# Substitutions in a nanobody against a Hymenobacter DUF4180 protein

The starting design was a 119-residue nanobody modelled against a DUF4180 domain-containing protein from Hymenobacter. Its loops lay across the target's N-terminal segment, nearby strands and a helix. All structures and binding outcomes here are predictions, with no measurements behind them.

Target sequence: MSLLILLDEPHLTISYDSRNQWLYTDWVGNQNLRTLQLGCEQIILHLQAEHCRKILNDNTRLSSVHAQARSWVEEGFLKQLAAAGLEYMAWVYSLDFDSRFSTDLTLLRNTQTVVVGFNDLVAAYAWLEKCEAH

Starting nanobody: QGQLVESGGGLVQPGGSLRLSCADAGSTFRHSNVAWYRQAPGKERELVARIMWYGRTDYADFVKGRFTISRDNAKSTLYLQMNSLKPEDTAMYYCARGKVYSDDDSLYWGQGTRVTVSA

Here is the predicted structure of the unmutated complex.
Amino acid sequence: MSLLILLDEPHLTISYDSRNQWLYTDWVGNQNLRTLQLGCEQIILHLQAEHCRKILNDNTRLSSVHAQARSWVEEGFLKQLAAAGLEYMAWVYSLDFDSRFSTDLTLLRNTQTVVVGFNDLVAAYAWLEKCEAH
Amino acid sequence: QGQLVESGGGLVQPGGSLRLSCADAGSTFRHSNVAWYRQAPGKERELVARIMWYGRTDYADFVKGRFTISRDNAKSTLYLQMNSLKPEDTAMYYCARGKVYSDDDSLYWGQGTRVTVSA
Repeated sequence: MSLLILLDEPHLTISYDSRNQWLYTDWVGNQNLRTLQLGCEQIILHLQAEHCRKILNDNTRLSSVHAQARSWVEEGFLKQLAAAGLEYMAWVYSLDFDSRFSTDLTLLRNTQTVVVGFNDLVAAYAWLEKCEAH
Repeated sequence: QGQLVESGGGLVQPGGSLRLSCADAGSTFRHSNVAWYRQAPGKERELVARIMWYGRTDYADFVKGRFTISRDNAKSTLYLQMNSLKPEDTAMYYCARGKVYSDDDSLYWGQGTRVTVSA
């Protein structure tokens, strides 16, 4: 049940869950295109270094995503993670409605990656535990 | 390494309530699993309740809905609301925190706060 902190920056913390062998990504505050792209690069680096196939993506402390960056989440972020070998992602929505933009998670249906949205971290964790990664 | 300081213990009548607090001076609270343990004289230390870094709670069977564990990550503080207290709940209550920079399951411990439920 351990978290190992891999990256601790003001806008993003990345941790490795050694029991479940997945990454935990904790987004904090306001995000723009640059911070999302830099965060994505770090997530891919650690996803590959730890050989993870799953991510628990936590947006509960996310305050906002700049409008210019929102379309990149669907076209860049999720597709790059899928290309890097991600099989499952639990996407925990922000509590702030403005930052809970309508991400169409079905846009990944032509990939091997399954992304499911949740309103709480406990449910997301439980779902991700049951996913069988290959 | 953090420091854990419990407070809120005291003397209470059966059926009464107490709220325990544990302040964590360390910087790793929100990434840690945290728990309350208790130890009565002559007995082994036992888990009372645990709350995981992601929020799941686990309770010992003897709690039976009487206690509620919670955490405030912004204040780095763990709480235990204890209702319907019984004489059997008399013990030293300890805050415990898991490690986040190692794979071992060892815990950091507070000094404890005494709870006495008088018959």

Numbering is sequential along each chain. In the binder's CDR1, Arg30 formed a salt bridge with target Asp26, His31 rested on target Leu3 and Ile5, and Asn33 hydrogen-bonded to the backbone of target Met1. In CDR2, Trp53 and Tyr54 met a largely hydrophobic surface around target Tyr125, while Tyr101 in CDR3 touched target Ile5.

Each variant was made from the best design so far, and its substitutions were carried forward only where stated.

## Tyrosine 54 to phenylalanine, glycine 55 to histidine

Binder Tyr54 lay against target Leu121, Val122 and Tyr125, and Gly55 grazed that valine. The variant ranked about level with the start. Phe54 kept the packing on target Leu121 and Tyr125 while His55 stayed peripheral, suggesting that the hydroxyl at 54 was dispensable.

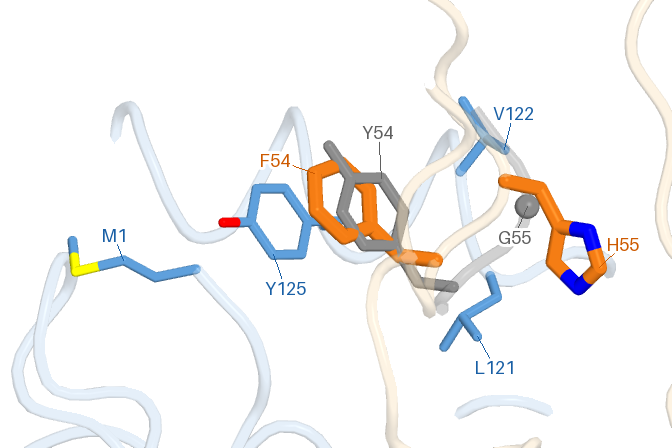
Tyrosine 54 to phenylalanine and glycine 55 to histidine, with old side chains gray, new ones orange, and target Leu121, Val122 and Tyr125 blue. The close-ups each come from a single predicted structure, whose polar contacts are dashed; some don't hold up in repeat predictions, and the text doesn't count them.

## Arginine 30 to methionine, tryptophan 53 to serine

Binder Arg30 paired with target Asp26, and Trp53 spanned target Leu3, Tyr24 and Tyr125. This variant scored far below the start and could not be placed reliably. Losing a charge pair and a large ring together probably removed too much of the interface.

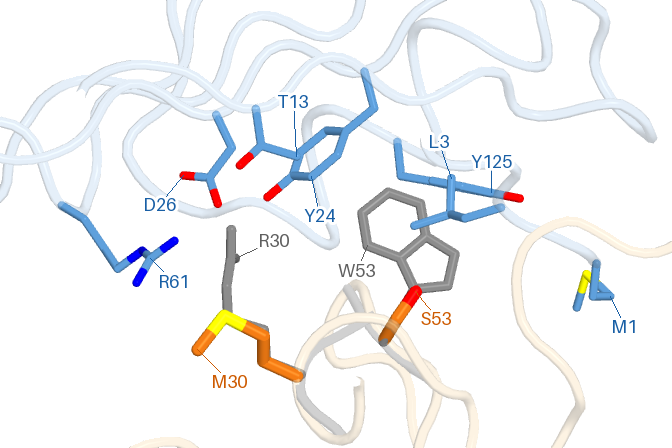
Tryptophan 53 to serine and arginine 30 to methionine, laid onto the earlier pose near target Tyr24, Asp26 and Tyr125.

## Asparagine 33 to leucine, tryptophan 53 to valine

The binder's Asn33 bonded to target Met1, and Trp53 covered the hydrophobic patch. The substitutions were expected to hurt badly, and no dependable pose emerged. Leucine has no hydrogen-bonding side chain and valine lacks tryptophan's reach, so either could have contributed.

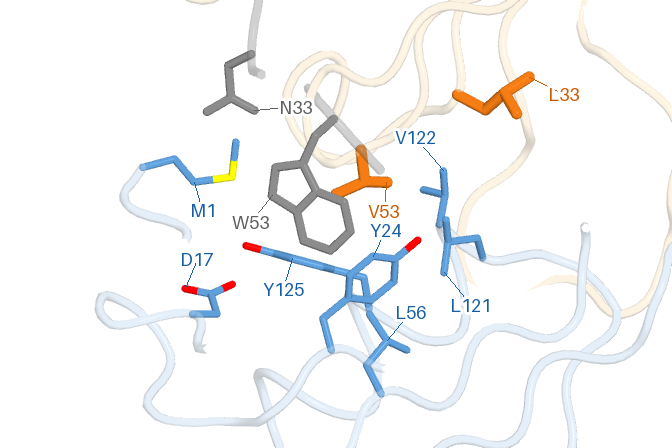
Tryptophan 53 to valine and asparagine 33 to leucine, with target Met1, Tyr24 and Tyr125.

## Tyrosine 54 to phenylalanine, aspartate 104 to tyrosine

Binder Tyr54 sat on the target helix, whereas Asp104 had no steady partner. The pair ranked lower than the start. Phe54 kept the helix contacts, Tyr104 found none, and binder Tyr101 slid from target Ile5 to Leu4. Binder Arg56 gained a salt bridge to target Glu129. Since Phe54 had been tolerated earlier, position 104 seemed the likelier cause.

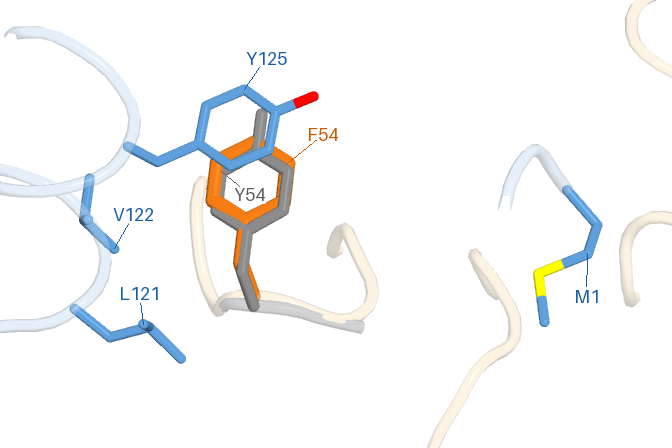
Tyrosine 54 to phenylalanine beside target Leu121, Val122 and Tyr125.

## Asparagine 33 to tyrosine, methionine 52 to isoleucine, arginine 56 to tryptophan, aspartate 104 to serine

Binder Asn33 held target Met1 and Arg56 brushed target Val122, while the other two made no lasting contact. The combination ranked far lower, with no reliable pose. The bulky new rings may have crowded the interface, but no single substitution could be blamed.

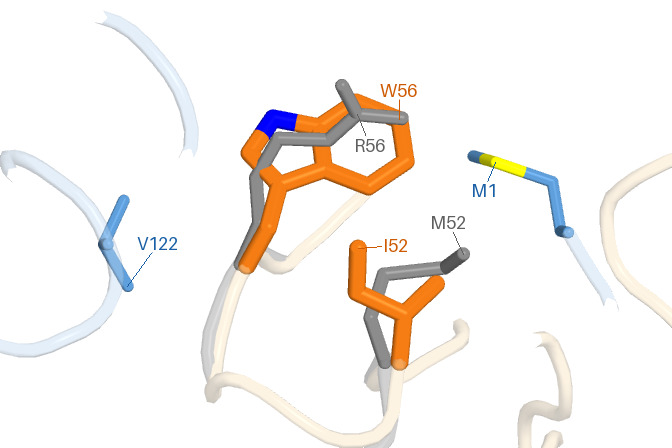
Arginine 56 to tryptophan and methionine 52 to isoleucine, superimposed on the earlier pose near target Met1 and Val122.

## Asparagine 33 to histidine, aspartate 103 to proline

Binder Asn33 bonded to the target's first residue, and Asp103 had no regular contact. The result scored below the start. His33 preserved the hydrogen bond and added packing on target Met1, so the contacts did not explain the drop. Proline may have restricted CDR3 unfavorably.

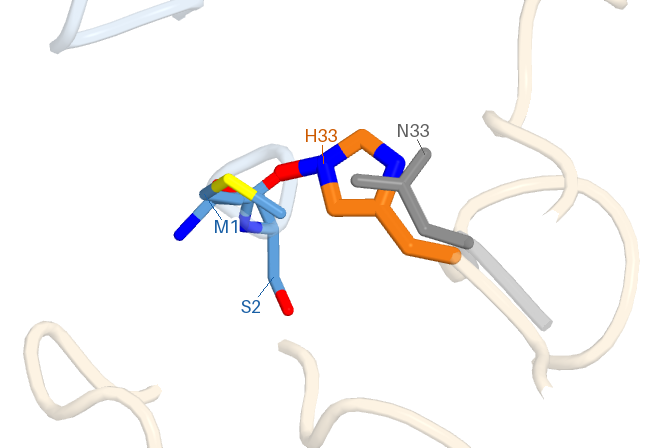
Asparagine 33 to histidine next to target Met1 and Ser2.

## Arginine 30 to glutamine, aspartate 103 to asparagine

Besides pairing with target Asp26, binder Arg30 leaned against the like-charged target Arg61. Binder Asp103 was unengaged. These changes were expected to hurt. Gln30 only skimmed target Arg61, and Asn103 grazed target Ser18. The lost salt bridge plausibly outweighed any relief from charge repulsion.

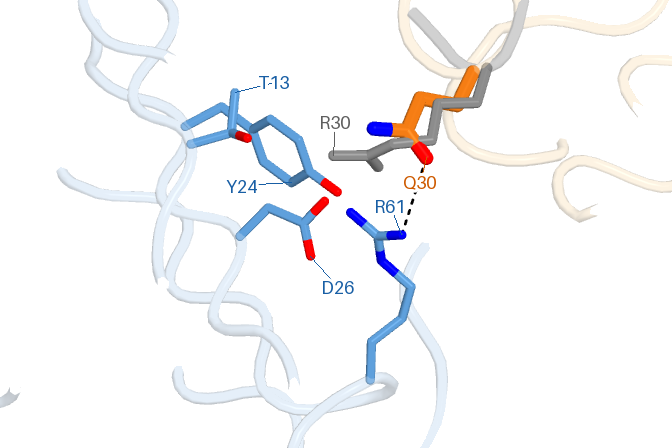
Arginine 30 to glutamine, with target Asp26 and Arg61.

## Arginine 30 to glutamine, valine 100 to methionine

Binder Arg30 supplied the salt bridge, and Val100 lightly touched target Leu3, Leu4 and Ile5. This pairing scored far below the start and gave no trustworthy pose. Gln30 had allowed a pose in the previous variant, so Met100 may have added to the damage.

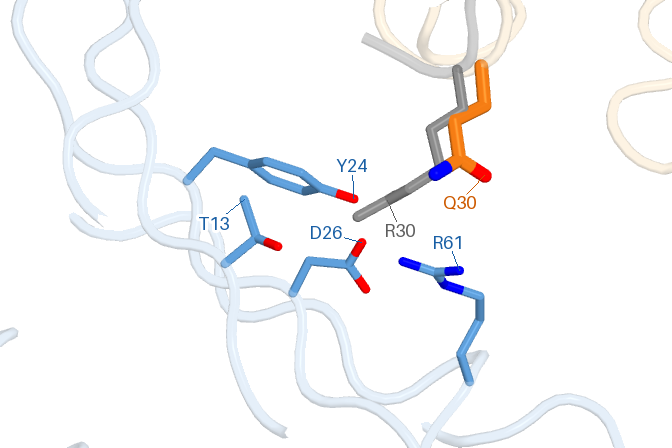
Arginine 30 to glutamine among target Thr13, Tyr24, Asp26 and Arg61.

## Histidine 31 to leucine, tryptophan 53 to asparagine, valine 100 to tryptophan, serine 102 to threonine

The binder's His31 and Trp53 both pressed on target Leu3. Val100 made only glancing contacts, and Ser102 had no steady ones. The variant ranked far lower, and its placement was uncertain. A small polar residue at 53 was a likely liability against a hydrophobic patch.

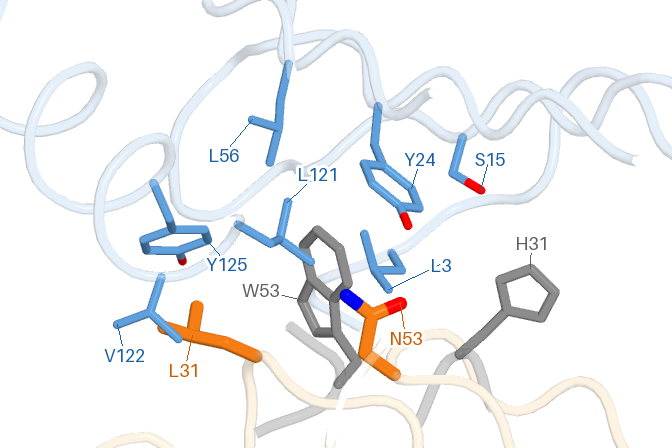
Tryptophan 53 to asparagine and histidine 31 to leucine, near target Leu3, Tyr24 and Tyr125.

## Histidine 31 to leucine, valine 100 to leucine

Binder His31 rested on target Leu3 and Ile5, with Val100 at the edge of the same segment. The variant scored above the start and became the best design so far.

Leu31 kept both contacts and also reached target Tyr24, whereas Leu100 only brushed target Met1 and Leu3. Binder Arg30 gained a hydrogen bond to target Tyr24, and binder Tyr101 shifted from target Ile5 to Leu4. Fuller hydrophobic packing at 31 was a plausible reason, although neither leucine was tested alone.

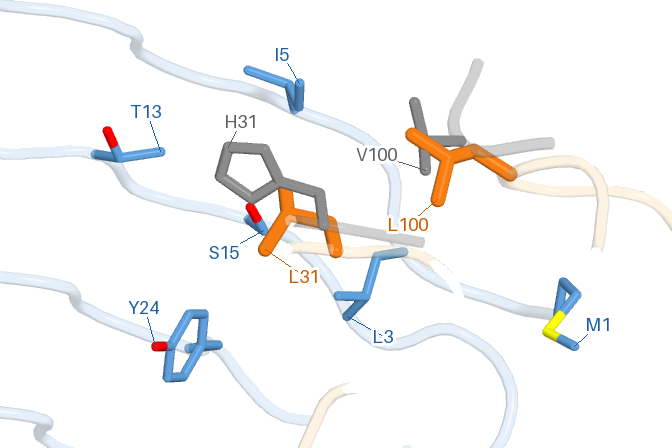
Histidine 31 to leucine and valine 100 to leucine, with target Met1, Leu3, Ile5 and Tyr24.

## Asparagine 33 to serine, leucine 100 to tryptophan, tyrosine 101 to phenylalanine, serine 102 to lysine

Binder Asn33 and Leu100 now grazed target Met1, Ser102 shared a backbone hydrogen bond with it, and Tyr101 lay on target Leu3 and Leu4. The set ranked lower than the best design so far. Ser33 bonded to target Met1 and Trp100 covered target Ser2 and Leu4, but the binder's Phe101 and Lys102 disengaged. Those losses may have outweighed the gains.

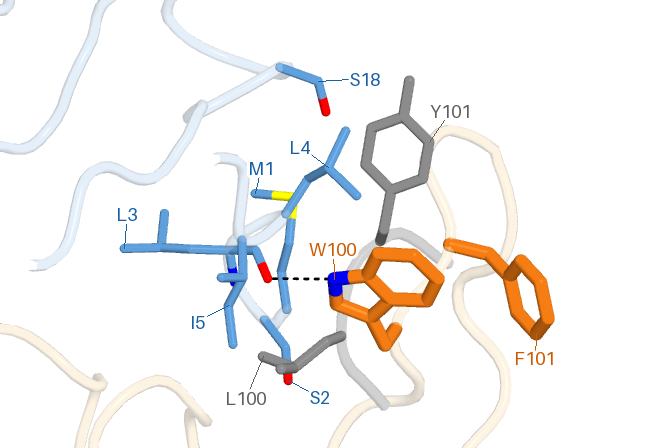
Leucine 100 to tryptophan and tyrosine 101 to phenylalanine, along target Ser2, Leu3 and Leu4.

## Leucine 31 to serine, tryptophan 53 to tyrosine, glycine 55 to alanine, leucine 100 to tyrosine

Binder Leu31 and Trp53 shared target Leu3 and Tyr24, while the other two positions made light contact. The substitutions were expected to hurt.

Tyr53 retained tryptophan's partners and hydrogen-bonded to target Asp17 and Trp22. Ser31 bonded to target Ser15 but no longer reached target Ile5 or Tyr24, and binder Tyr54 lost target Leu121. The new hydrogen bonds, and Tyr100's packing along the target's N-terminus, apparently did not compensate.

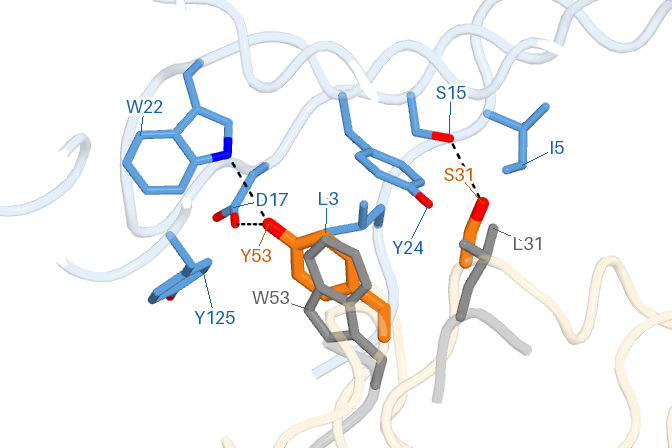
Tryptophan 53 to tyrosine and leucine 31 to serine, with target Ser15, Asp17, Trp22 and Tyr24.

## Leucine 31 to valine, tryptophan 53 to leucine, glycine 98 to valine, leucine 100 to phenylalanine

The binder's Leu31 and Trp53 provided central packing, and Gly98 and Leu100 skimmed target Met1. This variant scored far below the best design so far, without a convincing pose. Positions 31 and 53 stayed hydrophobic but shrank, suggesting that size mattered, though the CDR3 changes could also have contributed.

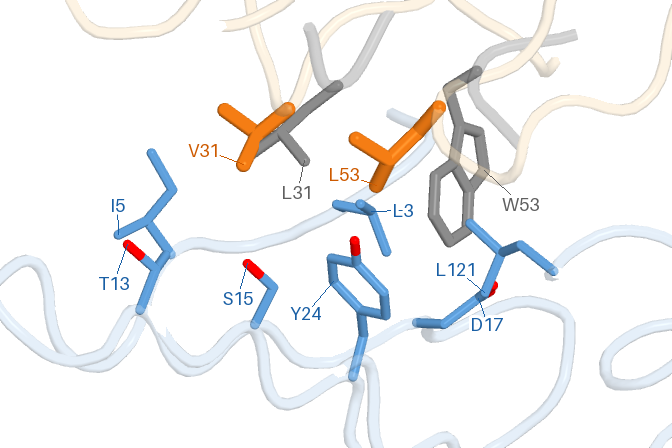
Tryptophan 53 to leucine and leucine 31 to valine, near target Leu3, Ile5 and Tyr24.

## Leucine 100 to valine, tyrosine 101 to aspartate

Binder Leu100 made marginal contact with target Met1 and Leu3, and Tyr101 leaned on target Leu3 and Leu4. The variant ranked higher, and both substitutions were carried forward.

The restored Val100 settled against target Ile5. Asp101 made a backbone-to-backbone hydrogen bond with target Leu3, touched target Leu4 and Ile5, and bonded to the latter's backbone. Binder Ser102 added a bond to target Ser2. CDR3 probably benefited from closer pairing with the polar backbone of this otherwise hydrophobic strand.

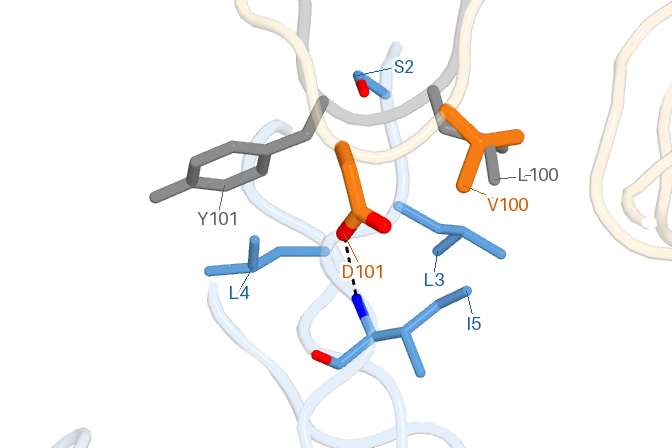
Tyrosine 101 to aspartate and leucine 100 to valine, with the old binder laid onto the new pose beside target Leu3, Leu4 and Ile5.

## Leucine 31 to tyrosine, valine 34 to alanine, aspartate 101 to asparagine, serine 102 to threonine

Binder Leu31 touched target Leu3 and Ile5. Binder Asp101 and Ser102 bonded along that segment, and Val34 had no stable contact. The ranking was essentially unchanged.

Tyr31 hydrogen-bonded to target Thr13 and Asp26, and Asn101 kept the strand bonds. However, Thr102 disengaged, and binder Arg30 lost the salt bridges it then had with target Asp26 and Asp58. Gains and losses may have cancelled.

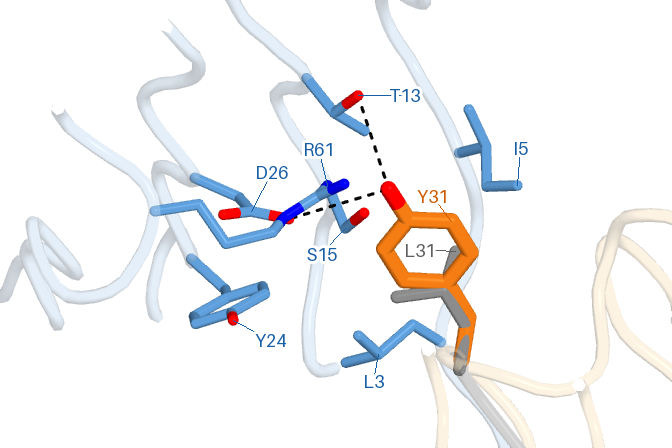
Leucine 31 to tyrosine among target Thr13, Tyr24 and Asp26.

## Tryptophan 53 to leucine, valine 100 to tyrosine

Binder Trp53 still spanned target Leu3, Tyr24 and Tyr125, and Val100 met target Ile5. The changes were expected to hurt severely, and no pose was credible. Tyr100 had appeared in a variant that kept its pose, making the missing ring at 53 the stronger suspect.

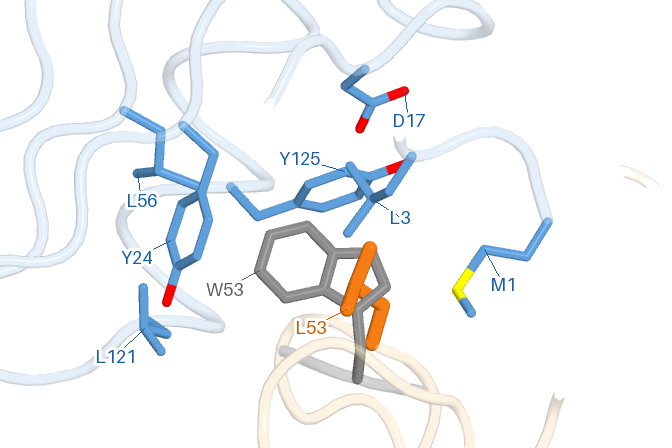
Tryptophan 53 to leucine, with target Leu3, Tyr24 and Tyr125.

## Leucine 31 to tyrosine, tyrosine 54 to isoleucine, glycine 55 to tryptophan, aspartate 101 to tyrosine

The binder's Leu31 and Asp101 engaged target Leu3 and Ile5. Its Tyr54 lay along the target helix, which Gly55 just reached. This variant scored above the best design so far and replaced it.

Tyr31 contacted target Leu3, Ile5 and Tyr24, paired with the backbone of that leucine, and hydrogen-bonded to target Thr13, Asp26 and Arg61. This time binder Arg30 kept its bridge to target Asp26, though it lost target Asp58. Ile54 held target Leu121 and Tyr125, while Trp55 remained peripheral. Tyr101 traded the strand backbone bonds for a hydrogen bond to target Asp8.

Tyrosine at 31 seemed to suit a site with both hydrophobic and polar partners. Its earlier appearance had brought no net gain, however, so the accompanying substitutions probably mattered.

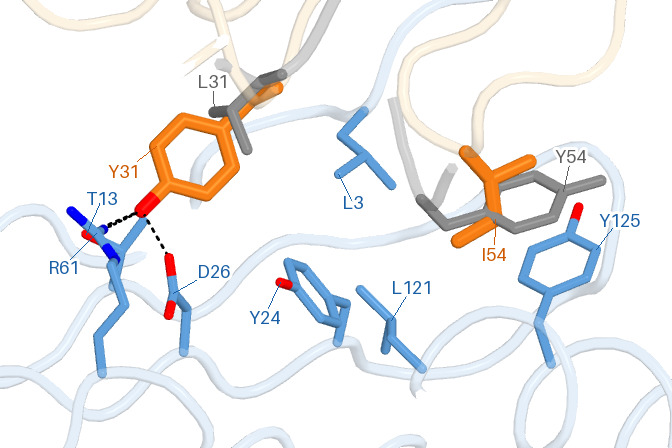
Leucine 31 to tyrosine and tyrosine 54 to isoleucine, with target Thr13, Asp26, Arg61, Leu121 and Tyr125.

## Serine 102 to isoleucine, aspartate 105 to valine

Binder Ser102 grazed target Leu4, and Asp105 grazed target Met1. The variant ranked lower. Ile102 gained no packing and Val105 had no consistent contact, so the likely cost was leaving hydrophobic side chains exposed to water.

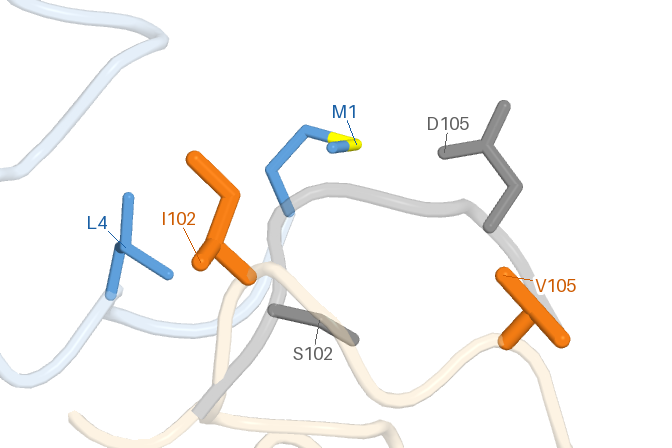
Serine 102 to isoleucine and aspartate 105 to valine, near target Met1 and Leu4.

## The resulting design and what the target favors

The best design overall came from the variant combining Tyr31, Ile54, Trp55 and Tyr101. It ranked far higher than the start and had a confidently predicted interface. Because positions 100 and 101 had returned to their starting residues, its net substitutions were histidine 31 to tyrosine, tyrosine 54 to isoleucine and glycine 55 to tryptophan.

Final nanobody: QGQLVESGGGLVQPGGSLRLSCADAGSTFRYSNVAWYRQAPGKERELVARIMWIWRTDYADFVKGRFTISRDNAKSTLYLQMNSLKPEDTAMYYCARGKVYSDDDSLYWGQGTRVTVSA

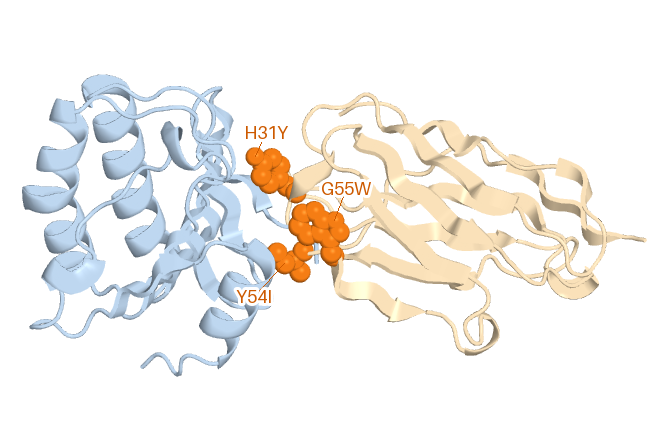
The whole final complex, with the target pale blue, the binder pale orange and side chains that differ from the start as orange spheres.

The predictions favor tryptophan at binder position 53, covering target Leu3, Tyr24 and Tyr125. Every variant with a nonaromatic residue there lost a reliable pose, although each carried other changes. In CDR1, they favor arginine at 30 opposite target Asp26, and asparagine at 33 beside the target's N-terminus. Position 31 does best with a side chain that packs against target Leu3 and Ile5, either leucine or a tyrosine that also reaches the polar residues beyond.

Binder position 54 appears to need hydrophobic contact with target Leu121 and Tyr125, but no hydroxyl, and position 55 tolerates bulk. In CDR3, the predictions favor valine at 100 and a residue at 101 that can both pack and hydrogen-bond along the target's first strand. They argue against shrinking binder Trp53, neutralizing binder Arg30, or placing hydrophobic residues on parts of CDR3 that have little to pack against.